A nanobody against a Xanthomonadales ADP-ribosyl-(dinitrogen reductase) hydrolase

The surface covered by this nanobody was the N-terminal strand of the hydrolase, a helical face beside it and a nearby loop, with lysines scattered around a hydrophobic patch. The structures were all modeled, so every effect on binding described here is a prediction and not a measurement.

The target sequence was: MDNIKISKATLDKLKSKHDLTEKDVFEAIANRSGHLLRDTREKHRTDPPTMWFVAYTNHRRLIKVCVMQRDDGIHVKTAYDANETEIIIYRVHGKPTDF

The starting nanobody, numbered sequentially rather than by an antibody scheme, was: QVQLVESGGGSVQPGGSLRLSCVVSGYTDRILFMGWFRQVPGKGLEWVSGIDRKSGDTYYADSVKGRFTISQDNAKNTVYLQMNSLKPEDTAMYYCAAVIDEPEEGEITLYWGKGTQVTVSS

The predicted pose of the binder on its target:
Amino acid sequence: MDNIKISKATLDKLKSKHDLTEKDVFEAIANRSGHLLRDTREKHRTDPPTMWFVAYTNHRRLIKVCVMQRDDGIHVKTAYDANETEIIIYRVHGKPTDF
Amino acid sequence: QVQLVESGGGSVQPGGSLRLSCVVSGYTDRILFMGWFRQVPGKGLEWVSGIDRKSGDTYYADSVKGRFTISQDNAKNTVYLQMNSLKPEDTAMYYCAAVIDEPEEGEITLYWGKGTQVTVSS
């Protein structure tokens, strides 16, 4: 099981801009039923690549979470409420089992 | 380095009780939140319960409310999960987790234990 890391700067942004806490993000990661998808919007190579998924929190909030997988764990880059387009894309390609 | 060690798993019949324990070492003065997740083989992780270290506020998944009770002993850096009225669907590997404010890295980290097996069957 990989450790999950969130910088304090990222967490401050999630709280102020998206009304999300670290608990919400950890819940979504734990509840993920679909695949991690590569972020194709950005053609620059990131090292490591940015991956994303959509999952529910334990209070039925459907959020998108963007992560980078590193040697010391999974680093959360951002999270926010998934929009309709992201949900549709994720259903088709991520193949979640609970929405 | 942070280590979480679970204990108290085992086999019980439906309606039985078990008490899980988790001892945390490393950065124990920086723990923000502790809790339990569970996993049935071939399925994703399910969050079960959590406790805020400072306030003592407790949280439960709907599937366990009224049956499970989380508590902590701060002097022993231990969190407990009292599981009553156990059902076959509670059968899983139970993982302890701790959310820790990392010194000198500007990050918070969720750490996991190795798990303790709970089996409920007649």

The binder's CDR3 ran along the target strand, with G106, I108 and L110 forming backbone hydrogen bonds to target K8, I6 and I4. Framework residues covered target M1, A30 and N58. Each step below mutated the working design, the best one found up to that point, and was compared with it.

The first step, G106W+L110N+Y111G in CDR3, ranked far lower. The original residues had paired with target K8 and I4 and touched F26 and N3, whereas the variant could not be placed reliably. Added bulk, a polar group against hydrophobic residues and a missing aromatic ring were all possible causes, and could not be separated.

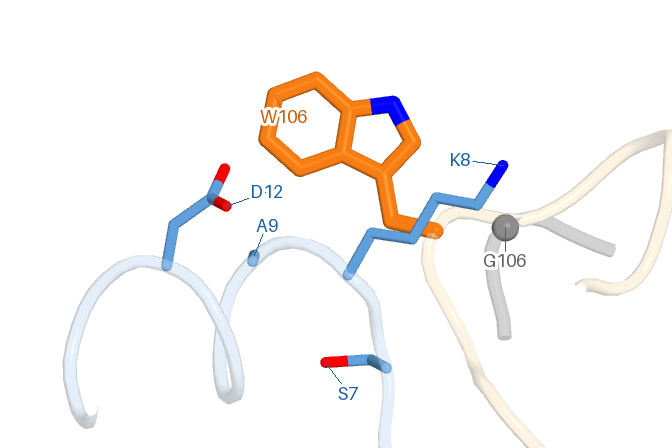
G106W is shown near target S7, K8, A9 and D12, with the variant laid onto the earlier pose, the old side chain gray, the new one orange and target residues blue. Throughout, dashed lines are the polar contacts of just the one model drawn; only those that persist from model to model count as bonds in the text.

I108Y reduced predicted binding. Isoleucine had rested against target L11, E22 and F26. Tyrosine kept the backbone bond to I6 and lay against I6, K8, L11 and F26, but binder E107 ended up near the like-charged target D72, and framework L45 left A30. The ring was probably too large to fit without disturbing its neighbors.

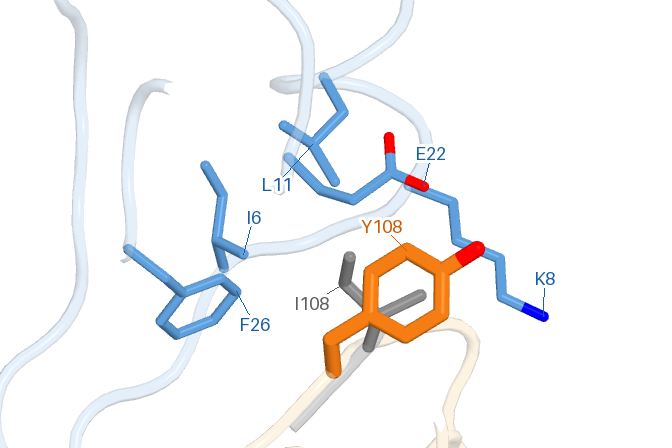
I108Y is shown with target I6, K8, L11, E22 and F26.

With I108T, predicted binding fell sharply, and no dependable pose emerged. Threonine is branched like isoleucine, but it would bring a hydroxyl to target L11 and F26, which suggested that this site needed a nonpolar side chain.

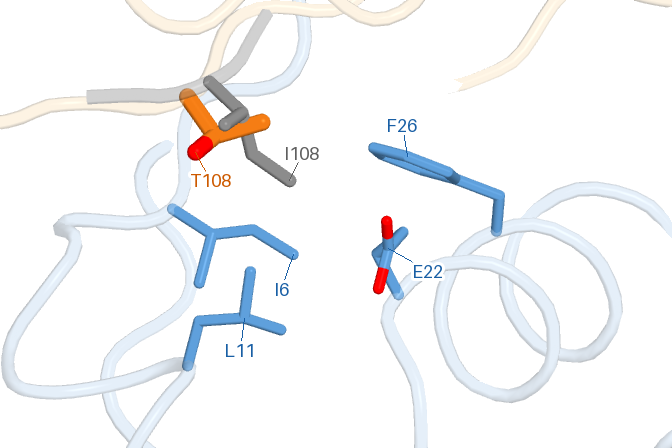
I108T is shown beside target I6, L11, E22 and F26.

G106Q improved predicted binding and became the working design. Glutamine kept the backbone bond to target K8, while R30 in the binder's CDR1 no longer sat close to that lysine. Less repulsion may have helped, as may replacing a flexible glycine in a paired strand.

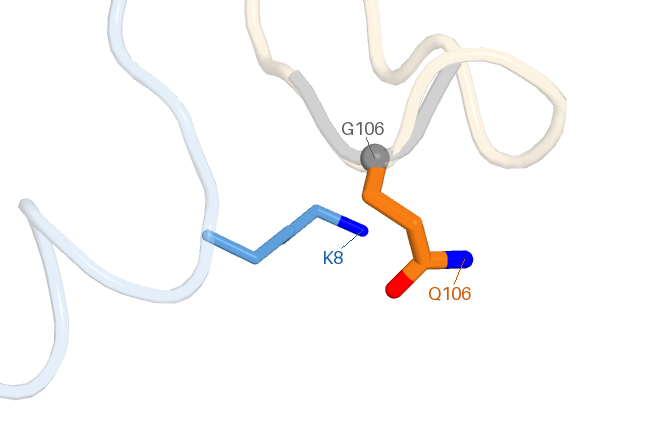
G106Q is shown next to target K8.

E107S left predicted binding about unchanged and was not kept. In the working design, the glutamate lay along target K5, I6 and S7 and formed a salt bridge with K5. Serine only grazed the strand, but binder E105 took up a salt bridge with K5, perhaps compensating.

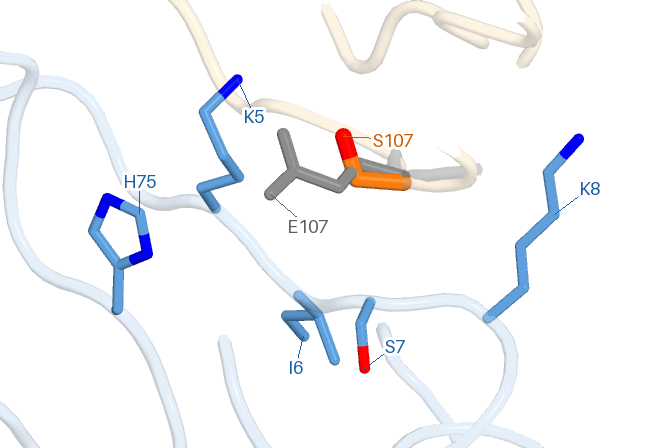
E107S is shown with target K5, I6, S7, K8 and H75.

The T109I variant ranked lower. Isoleucine still touched target K5 but lacked threonine's hydrogen bond to it. The salt bridges from binder E102 and E107 to K5 also disappeared, as did a backbone bond from L45 to target A30. The small hydroxyl-bearing residue may have helped organize the contacts around the lysine.

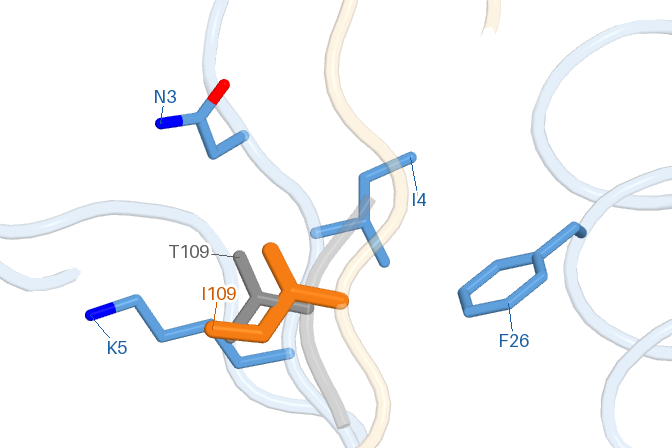
T109I is shown among target N3, I4, K5 and F26.

T109V+L110F+Y111F greatly reduced predicted binding, leaving no convincing placement on the target. It removed the hydroxyl that had bonded to target K5, enlarged the residue facing I4 and F26, and took the hydroxyl off the tyrosine at position 111. No single mutation could be blamed.

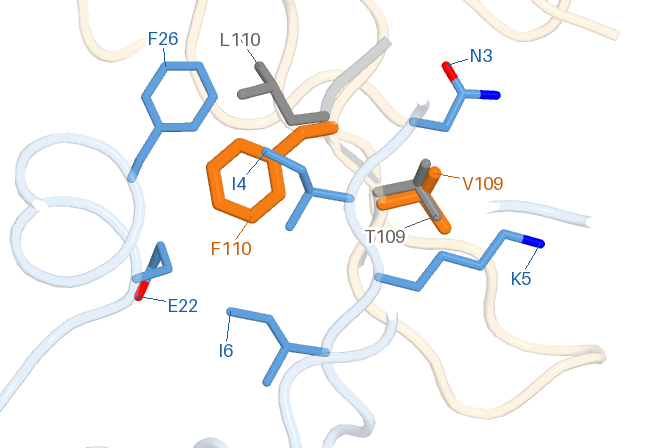
L110F and T109V are shown with target N3, I4, K5, I6, E22 and F26.

In CDR2, D52E made no appreciable difference to the ranking and was set aside. Neither acid made a lasting contact with the target in this background, so the extra length had little to act on.

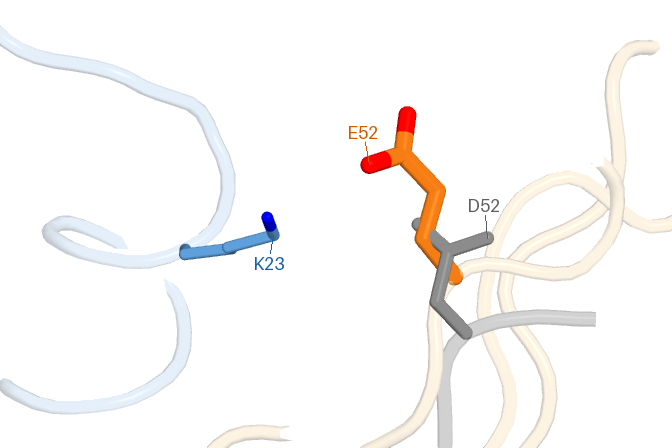
D52E is shown with target K23.

Predicted binding was also essentially unchanged by I108V, and isoleucine stayed. Valine preserved the backbone bond to target I6 and the contacts with L11 and F26, trading E22 for K8. Since valine has nearly the shape of threonine, the contrast with I108T pointed to polarity, rather than size, as the earlier problem.

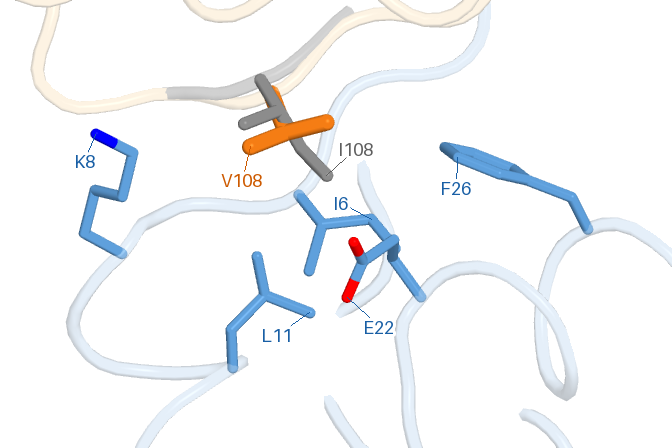
I108V is shown against target I6, K8, L11, E22 and F26.

L110I ranked far lower. Like leucine, isoleucine bonded to the backbone of target I4 and lay against I4 and F26. Binder I108 lost touch with E22, but valine had given up that contact at no cost. The contacts did not explain the drop, though branching nearer the backbone may have fitted poorly.

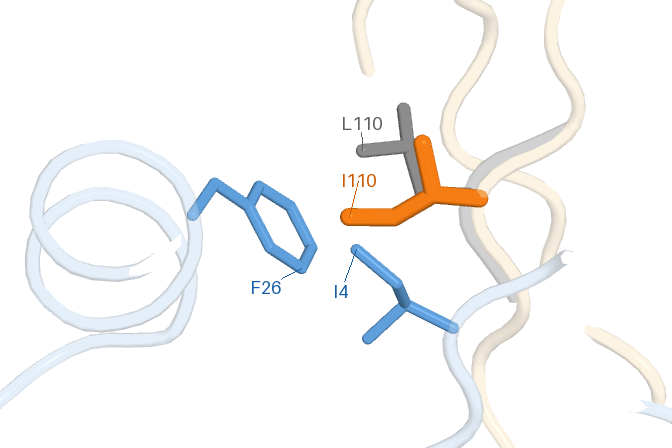
L110I is shown beside target I4 and F26.

Q106D reduced predicted binding. Aspartate retained the backbone bond to target K8 and added contact with that residue, but formed no salt bridge. The contacts offered no clear cause, although aspartate is generally less comfortable in a strand than glutamine.

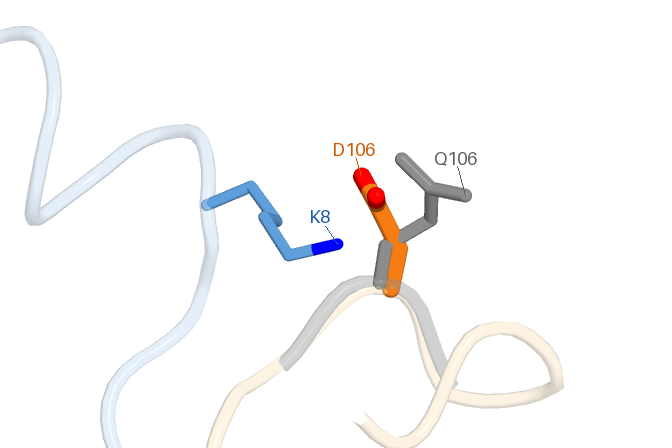
Q106D is shown next to target K8.

A large drop in predicted binding followed T109F, for which the model found no trustworthy pose. The ring replaced the threonine that had hydrogen-bonded to target K5. As with isoleucine, the hydroxyl was gone, and the greater bulk may explain the heavier penalty.

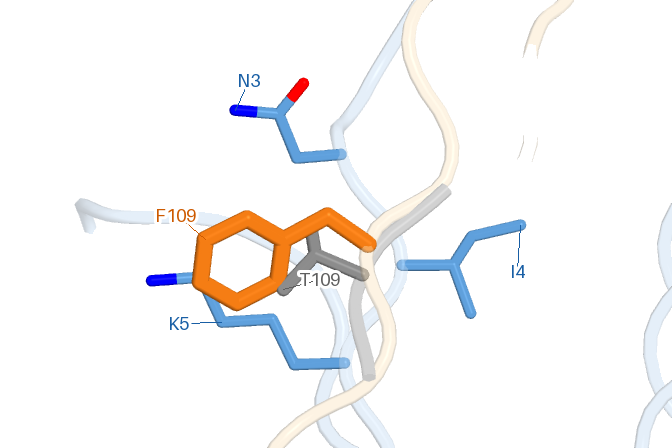
T109F is shown with target N3, I4 and K5.

I108D likewise ranked far lower and gave no reliable complex. It would place a carboxylate against target L11 and F26 and near the acidic E22, where isoleucine had sat. Burying a charge there was probably costly.

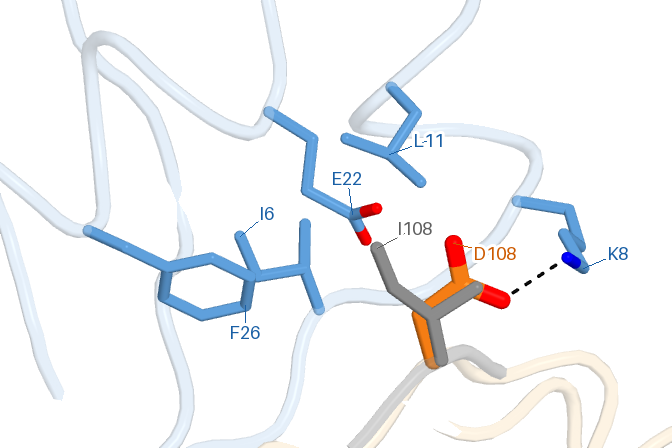
I108D is shown among target I6, K8, L11, E22 and F26.

D101E, earlier in CDR3, lowered predicted binding. Glutamate kept aspartate's salt bridge with target K8 and also leaned against the lysine. No lost contact accounted for the result, but the shorter acid may have held the charge in place with less strain.

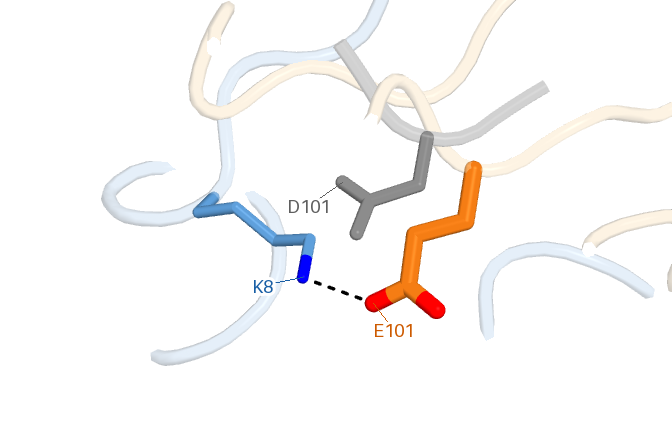
D101E is shown with target K8.

E105L+E107Y+I108V improved predicted binding, and all three mutations entered the working design. Position 105 had no persistent target contact before or after. Y107 gave up the salt bridge with target K5 but lay along K5, I6 and S7 and reached H75, while V108 still met L11 and F26. Elsewhere, binder E102 lost its salt bridge with K5, W47 replaced L45 on target A30, and Y59 gained a hydrogen bond to K23. Because I108V alone had been neutral, the tyrosine's broader coverage was a plausible source of the gain, but it was never tested separately.

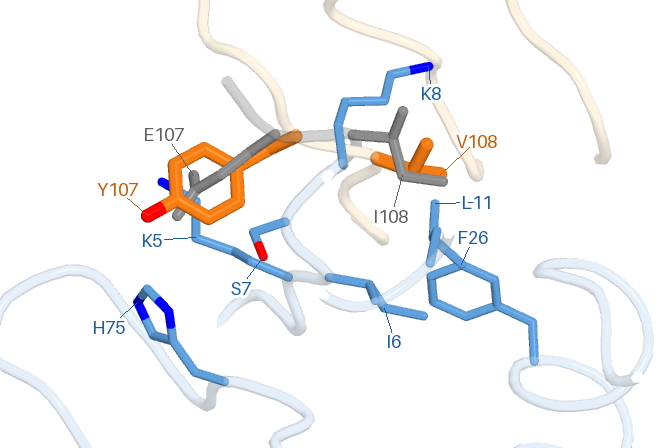
I108V and E107Y are shown with target K5, I6, S7, K8, L11, F26 and H75.

D52N+D101N+Q106N sharply reduced predicted binding. In the updated working design, D52 formed a salt bridge with target K23 and D101 with K8. Neither asparagine held a stable contact, and binder Y59 lost its bond to K23, whereas N106 retained glutamine's contacts with K8. Neutralizing the acids was the likeliest cause, though their shares were unknown.

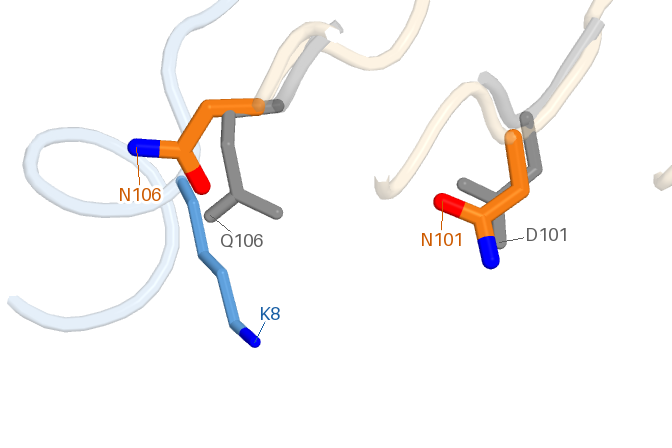
Q106N and D101N are shown around target K8.

F33M, in CDR1, ranked higher and was carried forward. Phenylalanine had touched target K23, and methionine reached both K23 and F26. Its flexible chain apparently extended the hydrophobic cover over F26 in a way the rigid ring could not.

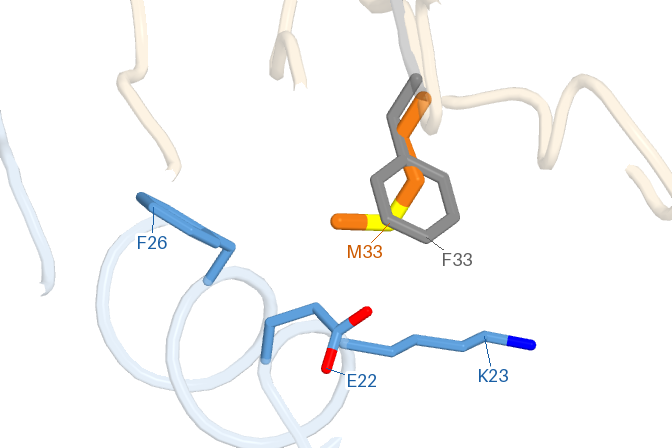
F33M is shown beside target E22, K23 and F26.

With D52E+Y59N+L110S, predicted binding was much reduced. E52 preserved the salt bridge with target K23, but N59 in CDR2 only brushed target N58, on which the tyrosine had rested. S110 kept the backbone pairing and contact with F26, and even added a hydrogen bond to the I4 backbone. That bond presumably could not offset shrinking the side chains at 59 and 110, although neither change was isolated.

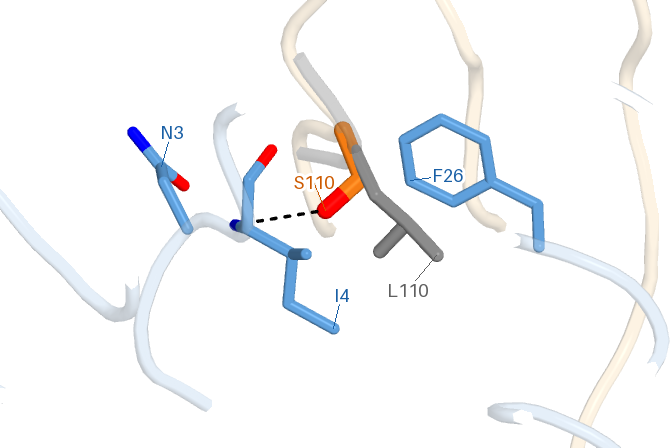
L110S is shown with target N3, I4 and F26.

D52Q+Y59N+D101Q also ranked far lower. Q52 made only glancing contact with target K23 and E27, N59 scarcely reached N58, and Q101 did not hold on to K8. The salt bridges from both positions were lost, echoing the asparagine variant, though the tyrosine's removal could also have contributed.

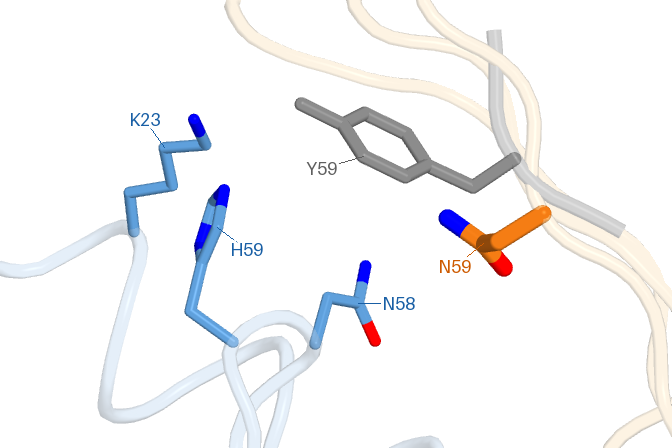
Y59N is shown near target K23, N58 and H59.

The best design was therefore F33M+E105L+G106Q+E107Y+I108V. It ranked far higher than the starting nanobody and had a confidently modeled interface.

Its sequence was: QVQLVESGGGSVQPGGSLRLSCVVSGYTDRILMMGWFRQVPGKGLEWVSGIDRKSGDTYYADSVKGRFTISQDNAKNTVYLQMNSLKPEDTAMYYCAAVIDEPELQYVTLYWGKGTQVTVSS

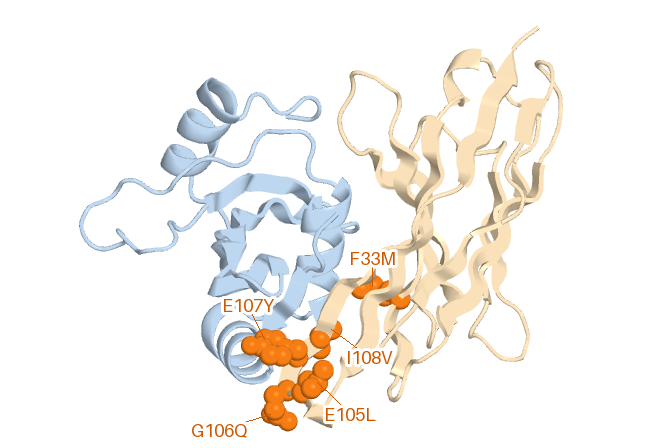
The final complex is shown with the target pale blue, the binder pale orange and the side chains that differ from the start as orange spheres.

The predictions favored a binder that paired its CDR3 backbone with target I4, I6 and K8 and covered the hydrophobic patch around F26. That meant isoleucine or valine at binder position 108, leucine specifically at 110 and methionine at 33. Along the strand they preferred glutamine at 106 and threonine at 109, with tyrosine at 107 supported only as part of a combination. Acids at 52 and 101 appeared to suit target K23 and K8, with aspartate preferred at 101, while salt bridges to K5 seemed dispensable. Binder Y59 on target N58 and the framework contacts with M1 and A30 completed the interface. The changes to avoid, by these predictions, were polar, charged or aromatic residues at 108, larger hydrophobic residues at 109, even a close substitute at 110, aspartate at 106, and neutralizing both acids together.